Scientist: The target is a bacterial Activator of Hsp90 ATPase homologue 1/2-like C-terminal domain-containing protein: MEYGSIEREIHVEATPEVVYEVISTPEHLREWWPDEAEFEPVPGATGVISFGDTSTPEAHVVPLTVVEADPPRRFSFRWVYDEDAAATPANSLLVTFDLVPSGAGTLLRFTETGFREKGWEAAVLEEQYRDHTSGWDHYLPRLVTYVDRLVSTP

The starting design is a 94-residue minibinder: SLSEREFREIYERLARLLRRAAEADPGEYERILREFRRLLERAKRMPNALRILLGIFLAAKKFQREAEADGSERGRAAAEAFERMIEMVREALR

This is the structural model for those sequences.
Amino acid sequence: MEYGSIEREIHVEATPEVVYEVISTPEHLREWWPDEAEFEPVPGATGVISFGDTSTPEAHVVPLTVVEADPPRRFSFRWVYDEDAAATPANSLLVTFDLVPSGAGTLLRFTETGFREKGWEAAVLEEQYRDHTSGWDHYLPRLVTYVDRLVSTP
Amino acid sequence: SLSEREFREIYERLARLLRRAAEADPGEYERILREFRRLLERAKRMPNALRILLGIFLAAKKFQREAEADGSERGRAAAEAFERMIEMVREALR
Repeated sequence: MEYGSIEREIHVEATPEVVYEVISTPEHLREWWPDEAEFEPVPGATGVISFGDTSTPEAHVVPLTVVEADPPRRFSFRWVYDEDAAATPANSLLVTFDLVPSGAGTLLRFTETGFREKGWEAAVLEEQYRDHTSGWDHYLPRLVTYVDRLVSTP
Repeated sequence: SLSEREFREIYERLARLLRRAAEADPGEYERILREFRRLLERAKRMPNALRILLGIFLAAKKFQREAEADGSERGRAAAEAFERMIEMVREALR
């Protein structure tokens, strides 16, 4: 019940290998999460994602650092840090996807951690946690819809 | 603020050059590229340089993908111009 992590489990009707590609490649990410994404899906690689129209200055542009890339089991990255700094546990949030085979499909375990380590005041921490919870509850269903569409196309 | 206005001005000018490159005749590319490089040099000196450069990088990649998907001779020429602009942004990020 602490504002320390967001945890979700969802079932996806595709193999872990397919789901891994959907959560780890920029081309697929652009279909369910950020409007734009550019990064290499390898540990230590830095890249960038954005929300909104990057042809305008209003776009929200966010750096990203890949931490783990263990296909098809786990992909993780840090984000929500200033673009002029390296990502650390003290200045960023960590997103982790763990993929477990489940019947003919995959159980996707999503976590986002690092909220307390960022050192936000209590009111800001609550606001950030709430905003991210709402965001992931919006985007994770889109992942499922996209995968269903992807594997159903002849 | 004055800093925010300057940020928006430079960003919008860079984005406008990307849009112009998408619509340009072949004789216009070198002028567009020269102005793009000049504005990137200004952007590098701004407090929010990385935000500008990363945003413009993503915008240029999107325009390049669109130009490639077009499939026409003009689309292919524009895609080549975008590759040069992308490389300029990469240089600025180093």

Where do they meet?

Colleague: Binder helix 1 lies along the target loop from Thr54 to Glu58. Helix 3 crosses target strands bearing Glu36, Glu38, Val48 and Ile49, and reaches Glu83 and Asp84 in another loop. All structures here are modeled, so every effect on binding is a prediction, not a measurement.

Scientist: Does the first step, K61S, weaken the interaction?

Colleague: Yes, the predicted interaction weakens greatly. Binder Lys61, in helix 3, rests against target Glu38. With serine, the binder sits differently and this residue only grazes target Arg149, suggesting that the long, positive side chain helps position it.

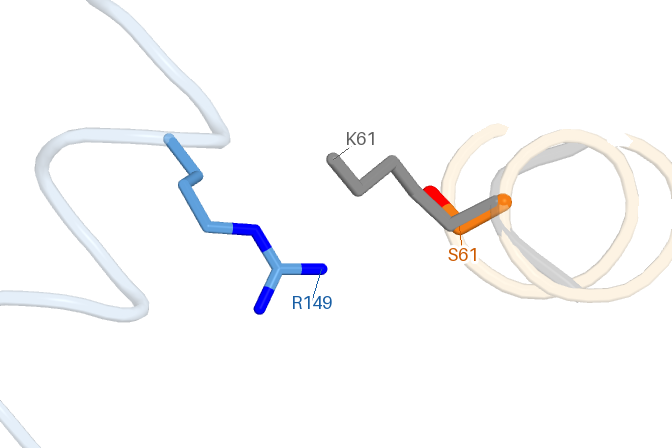
K61S and target Arg149, with the old binder laid onto the new pose, the old side chain gray, the new orange and the target blue. These views use one predicted model apiece and draw its polar contacts as dashes; only those that persist from model to model count as bonds in the text.

Scientist: If K61H were the only difference from the running best, would binding remain the same?

Colleague: No, predicted binding would drop sharply, with no reliable placement of the binder. Shorter and mostly uncharged, histidine probably cannot replace lysine beside target Glu38.

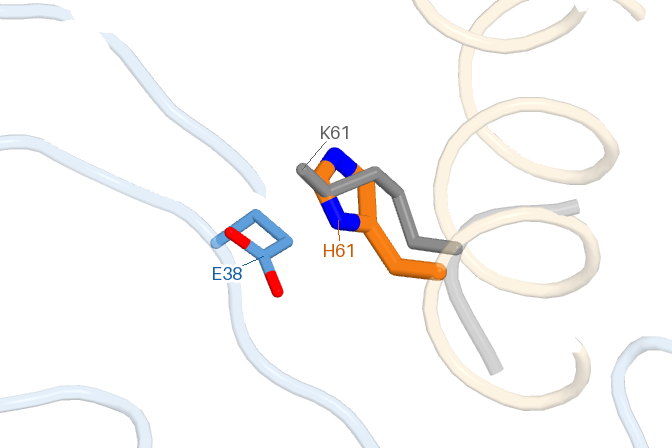
K61H with target Glu38.

Scientist: Does R8E retain, exceed or fall short of the running best's binding?

Colleague: It is predicted to fall far short. This helix 1 position still touches target Pro57, but its salt bridge with target Glu58 becomes a pair of negative charges that presumably repel.

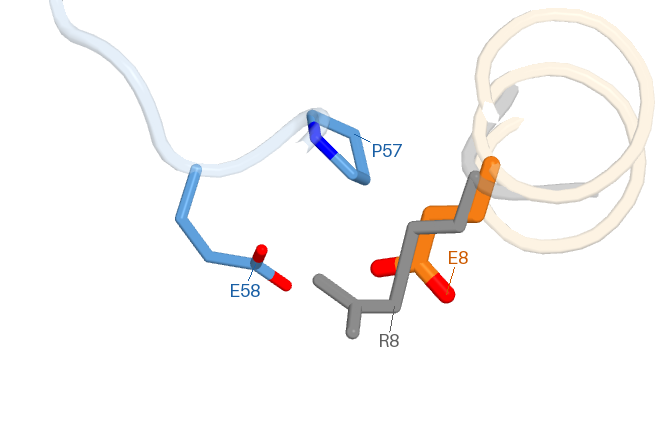
R8E with target Pro57 and Glu58.

Scientist: Does R19N bring about stronger binding?

Colleague: No, computed binding weakens. Arg19 in binder helix 1 just brushes target Ser55, and asparagine makes no lasting contact. Losing positive charge near an acidic site may matter more.

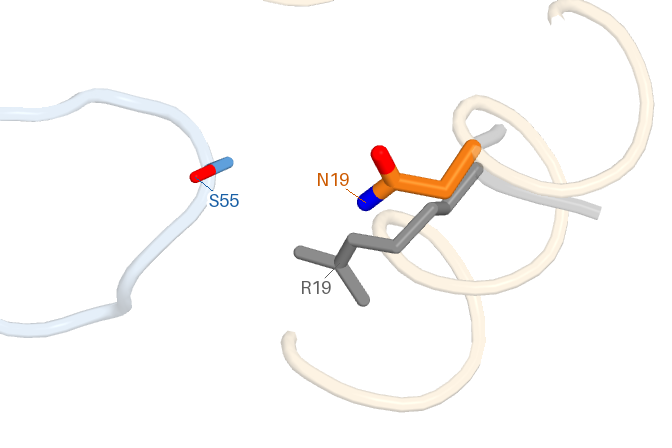
R19N with target Ser55.

Scientist: Does L58F weaken the interaction?

Colleague: Yes, severely, in the prediction. Leu58 in binder helix 3 nestles among target Glu36, Glu38, Val48, Ile49 and Thr54. Phenylalanine also reaches target Ala37 and Ser50, and binder Ala59 gains a backbone hydrogen bond to target Thr54. However, binder Lys61 and Lys62 lose their packing against the glutamates, and binder Arg65 its salt bridge to target Glu38. The ring may wedge these neighbors away.

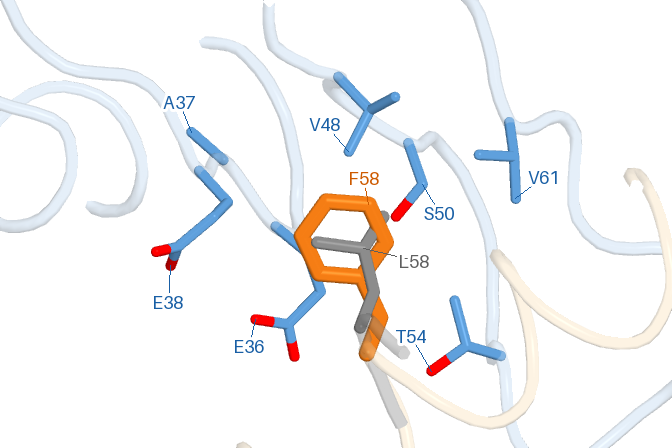
L58F with target Glu36, Glu38, Val48, Ser50 and Thr54.

Scientist: With only Y11S/R65D changed, would binding remain the same?

Colleague: No, it is expected to decrease greatly, and no dependable pose emerges. Binder Tyr11 lies against target Thr54, Thr56 and Pro57, hydrogen-bonding to the Thr54 backbone, while binder Arg65 bridges target Glu36 and Glu38. Either removing the ring or reversing the charge could be responsible.

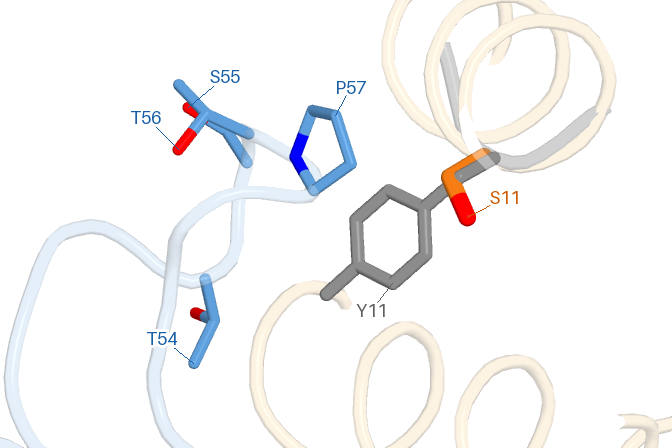
Y11S laid onto the earlier design's pose, with target Thr54 through Pro57.

Scientist: Does F7V match, exceed or trail the running best?

Colleague: It trails in predicted binding. Phe7 in binder helix 1 leans on target Pro57, a common pairing of aromatic and proline rings. Valine appears too short to keep that contact.

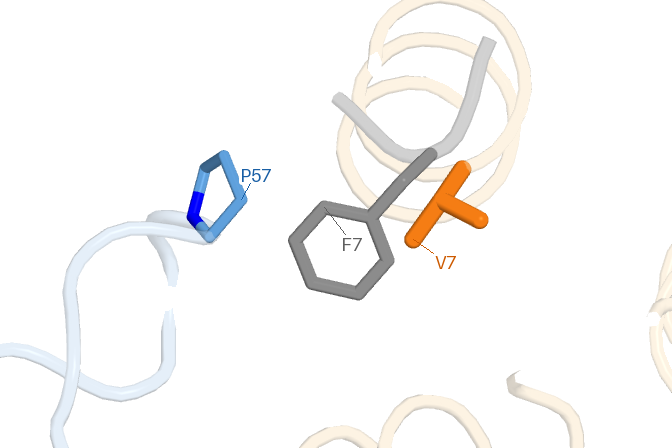
F7V with target Pro57.

Scientist: Does N48R bring about stronger binding?

Colleague: Yes, much stronger binding is predicted, making this the running best. Neither side chain at this binder loop position steadily touches the target, but binder Arg51 now hydrogen-bonds to the backbone of target Ala59 and meets target Val61. The benefit seems indirect, perhaps helped by added positive charge.

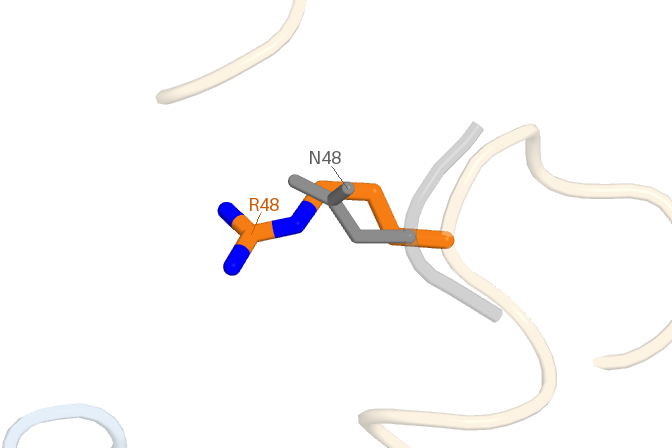
N48R, with no target residue close enough to draw.

Scientist: Does D25E weaken the interaction?

Colleague: No, the modeled interaction is essentially unaffected. This binder loop position keeps its charge and has no steady target contact either way. Asp25 stays.

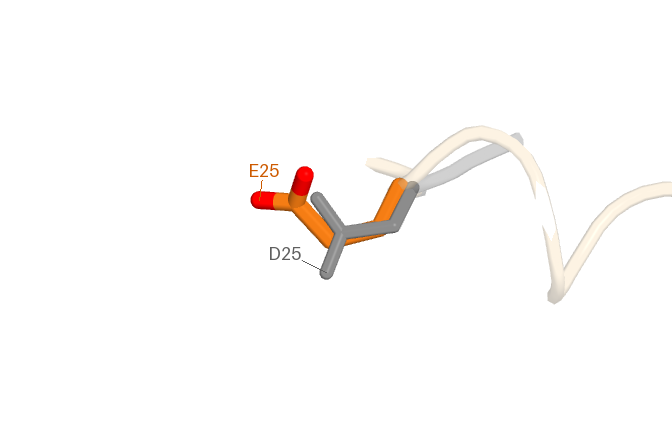
D25E, with no target residue nearby.

Scientist: If R8K/R65N were the only difference, would binding remain the same?

Colleague: No, predicted binding would fall steeply. Binder Lys8 preserves the contacts with target Pro57 and Glu58, whereas Asn65 gives up the salt bridges to target Glu36 and Glu38. That points toward R65N, although neither substitution is isolated.

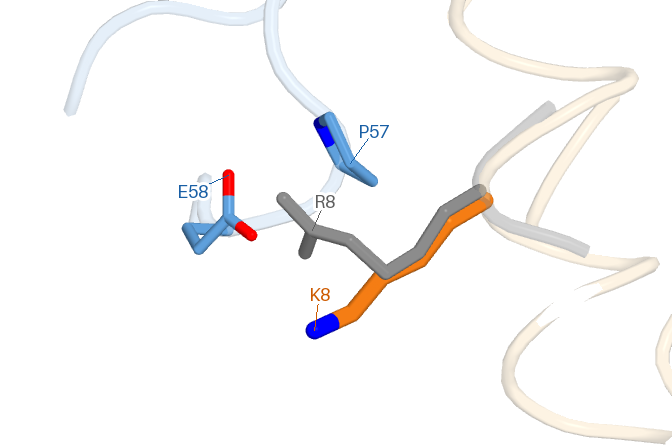
R8K with target Pro57 and Glu58.

Scientist: Does L58I retain, exceed or fall short of the running best's binding?

Colleague: It falls short in the prediction. Isoleucine trades target Ser50 for Ala37, and binder Leu54 loses target Val48. Branching close to the backbone probably fits less well, despite the equal size.

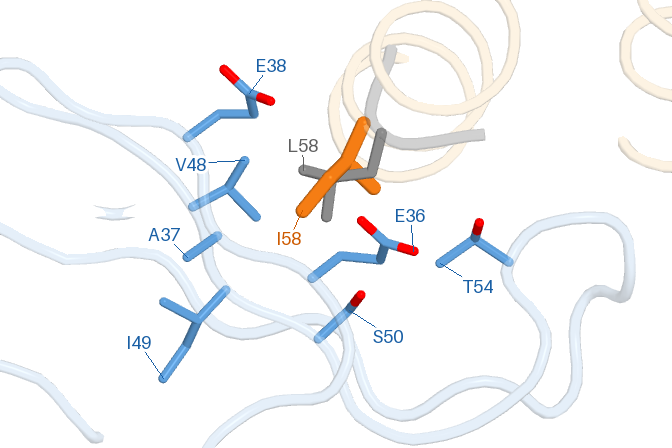
L58I with target Ala37, Val48, Ser50 and their neighbors.

Scientist: Does F57I strengthen binding?

Colleague: No, computed binding weakens greatly. Phe57 in binder helix 3 lies on target Glu38, but isoleucine meets target Leu150 in a different pose. Reaching Glu38 may help hold the original arrangement.

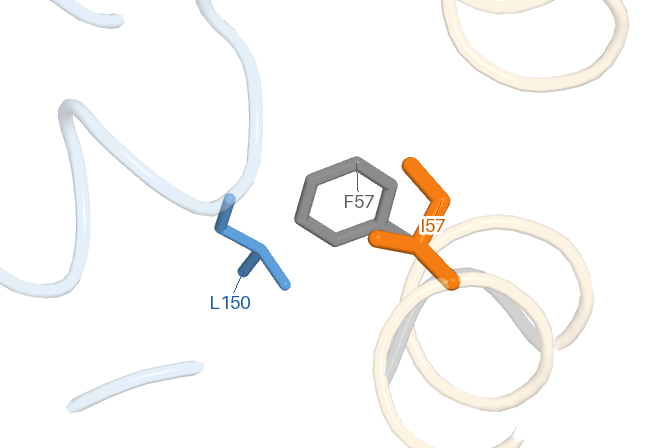
F57I and target Leu150, with the old binder laid onto the new pose.

Scientist: Does R19I/L58F weaken the interaction?

Colleague: Yes, a large loss is predicted. Binder Ile19 loses the faint touch on target Ser55, and the gains and losses around Phe58 largely repeat, including the disrupted contacts with target Glu36 and Glu38. Its earlier result alone makes L58F the likely main cause.

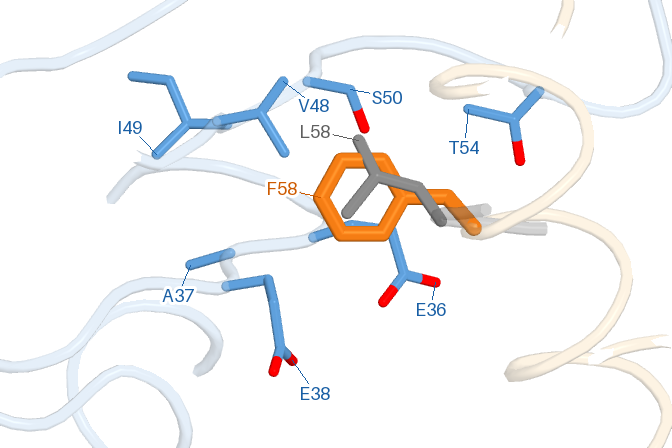
L58F with target Glu36, Glu38, Val48, Ile49 and Thr54.

Scientist: With K62Y alone, would binding remain the same?

Colleague: No, it is predicted to decrease. Tyrosine at this helix 3 position still touches target Glu36 but offers no complementary charge, and binder Tyr11 loses its packing against target Thr54. Both may contribute.

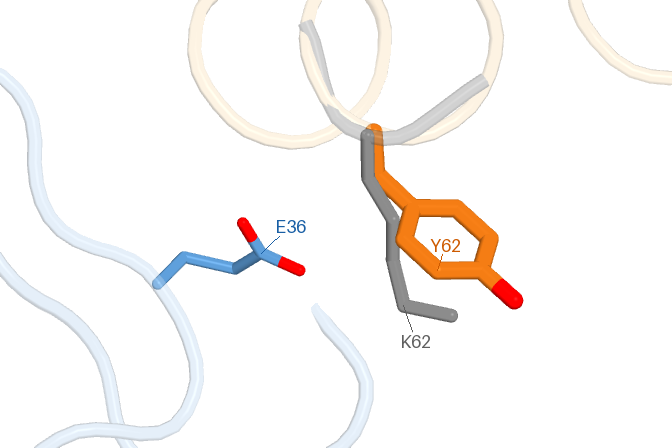
K62Y with target Glu36.

Scientist: Does E12W/L58S match, exceed or trail the running best?

Colleague: It trails far behind in modeled binding. Trp12 in binder helix 1 adds target Thr56 to its Pro57 contact. Binder Ser58 hydrogen-bonds to target Ser50 but abandons leucine's packing across the strands, and binder Tyr11 again loses packing against target Thr54. The missing leucine is a plausible cause, though the substitutions are not separated.

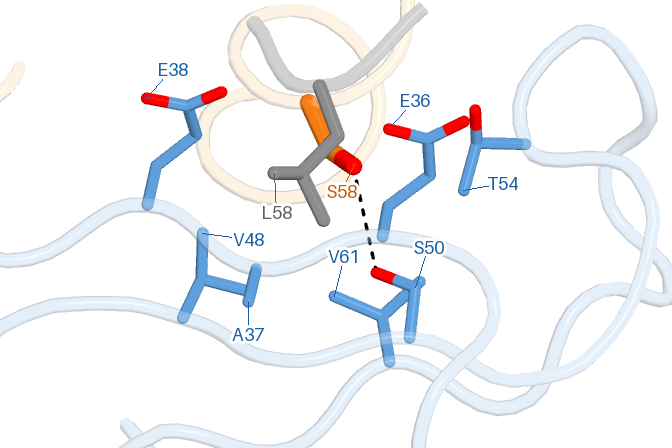
L58S with target Glu36, Glu38, Val48, Ser50 and Thr54.

Scientist: Does A22G/L33I bring about stronger binding?

Colleague: Yes, stronger binding is predicted, and both join N48R in the running best. These positions, in binder helices 1 and 2, make no steady target contact before or after, so the contacts do not explain the gain.

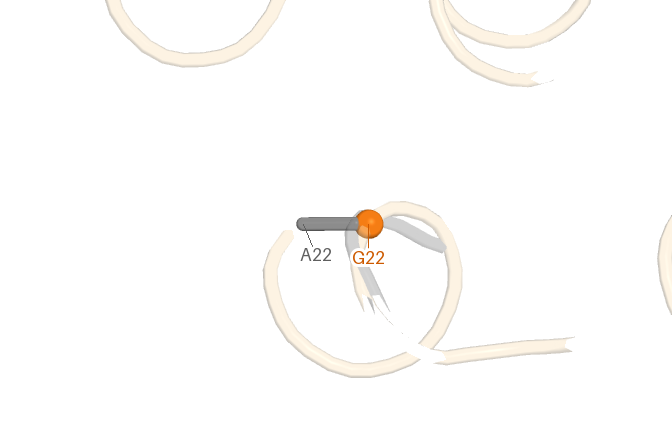
A22G, with no target residue close enough to draw.

Scientist: Does R8K/F57R weaken the interaction?

Colleague: No, it is predicted to be essentially unaffected, and the running best stands. Binder Lys8 keeps the salt bridge to target Glu58, Arg57 forms one with target Glu38, and Phe63 reaches target Ser55. Meanwhile, binder Leu58 loses its packing with Glu38 and Arg65 its bridge to it, so the changes may cancel.

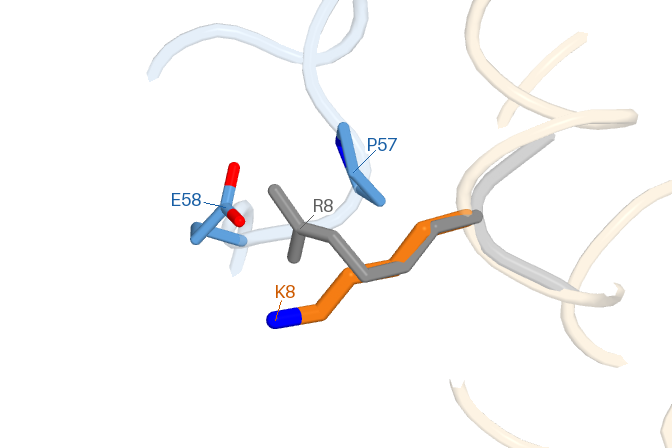
R8K with target Pro57 and Glu58.

Scientist: If L50R were the only difference, would binding remain the same?

Colleague: No, predicted binding would increase, and the substitution is kept. Leu50 in binder helix 3 sits against target Glu83 and Asp84. Arginine keeps those contacts and hydrogen-bonds to the Glu83 backbone, while binder Arg51 also reaches Glu83. A positive side chain probably suits this acidic loop better.

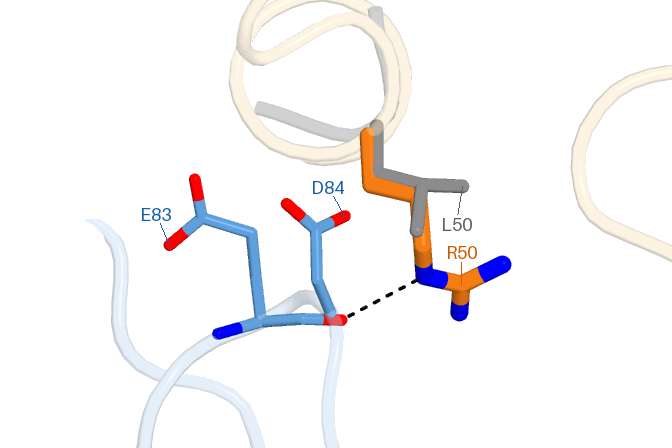
L50R with target Glu83 and Asp84.

Scientist: Which design is best overall?

Colleague: The one carrying A22G/L33I/N48R/L50R, predicted to bind far better than the start, with a confidently modeled interface: SLSEREFREIYERLARLLRRAGEADPGEYERIIREFRRLLERAKRMPRARRILLGIFLAAKKFQREAEADGSERGRAAAEAFERMIEMVREALR

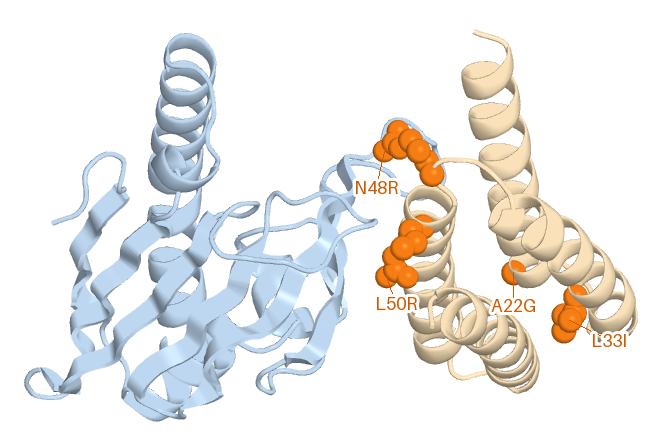
The final complex, with the target pale blue, the binder pale orange and side chains that differ from the start as orange spheres.

Scientist: What does this target want from a binder?

Colleague: The predictions favor closely fitted packing surrounded by positive charge. In binder helix 1, that means aromatic Phe7 and probably Tyr11 against the target's Pro57 loop, with arginine, or perhaps lysine, at position 8 facing target Glu58.

In helix 3, they favor leucine at 58, a side chain at 57 that reaches target Glu38, and long basic residues at 61, 62 and probably 65 beside target Glu36 and Glu38. Arginines at binder positions 48 and 50 suit the other acidic patch, where Arg48 forms a salt bridge with target Glu83 in the final model.

They disfavor acids facing the target's glutamates, shorter side chains at binder positions 7, 57 and 61, and bulky or beta-branched replacements for Leu58. Extra contacts at one position may not repay what its neighbors lose.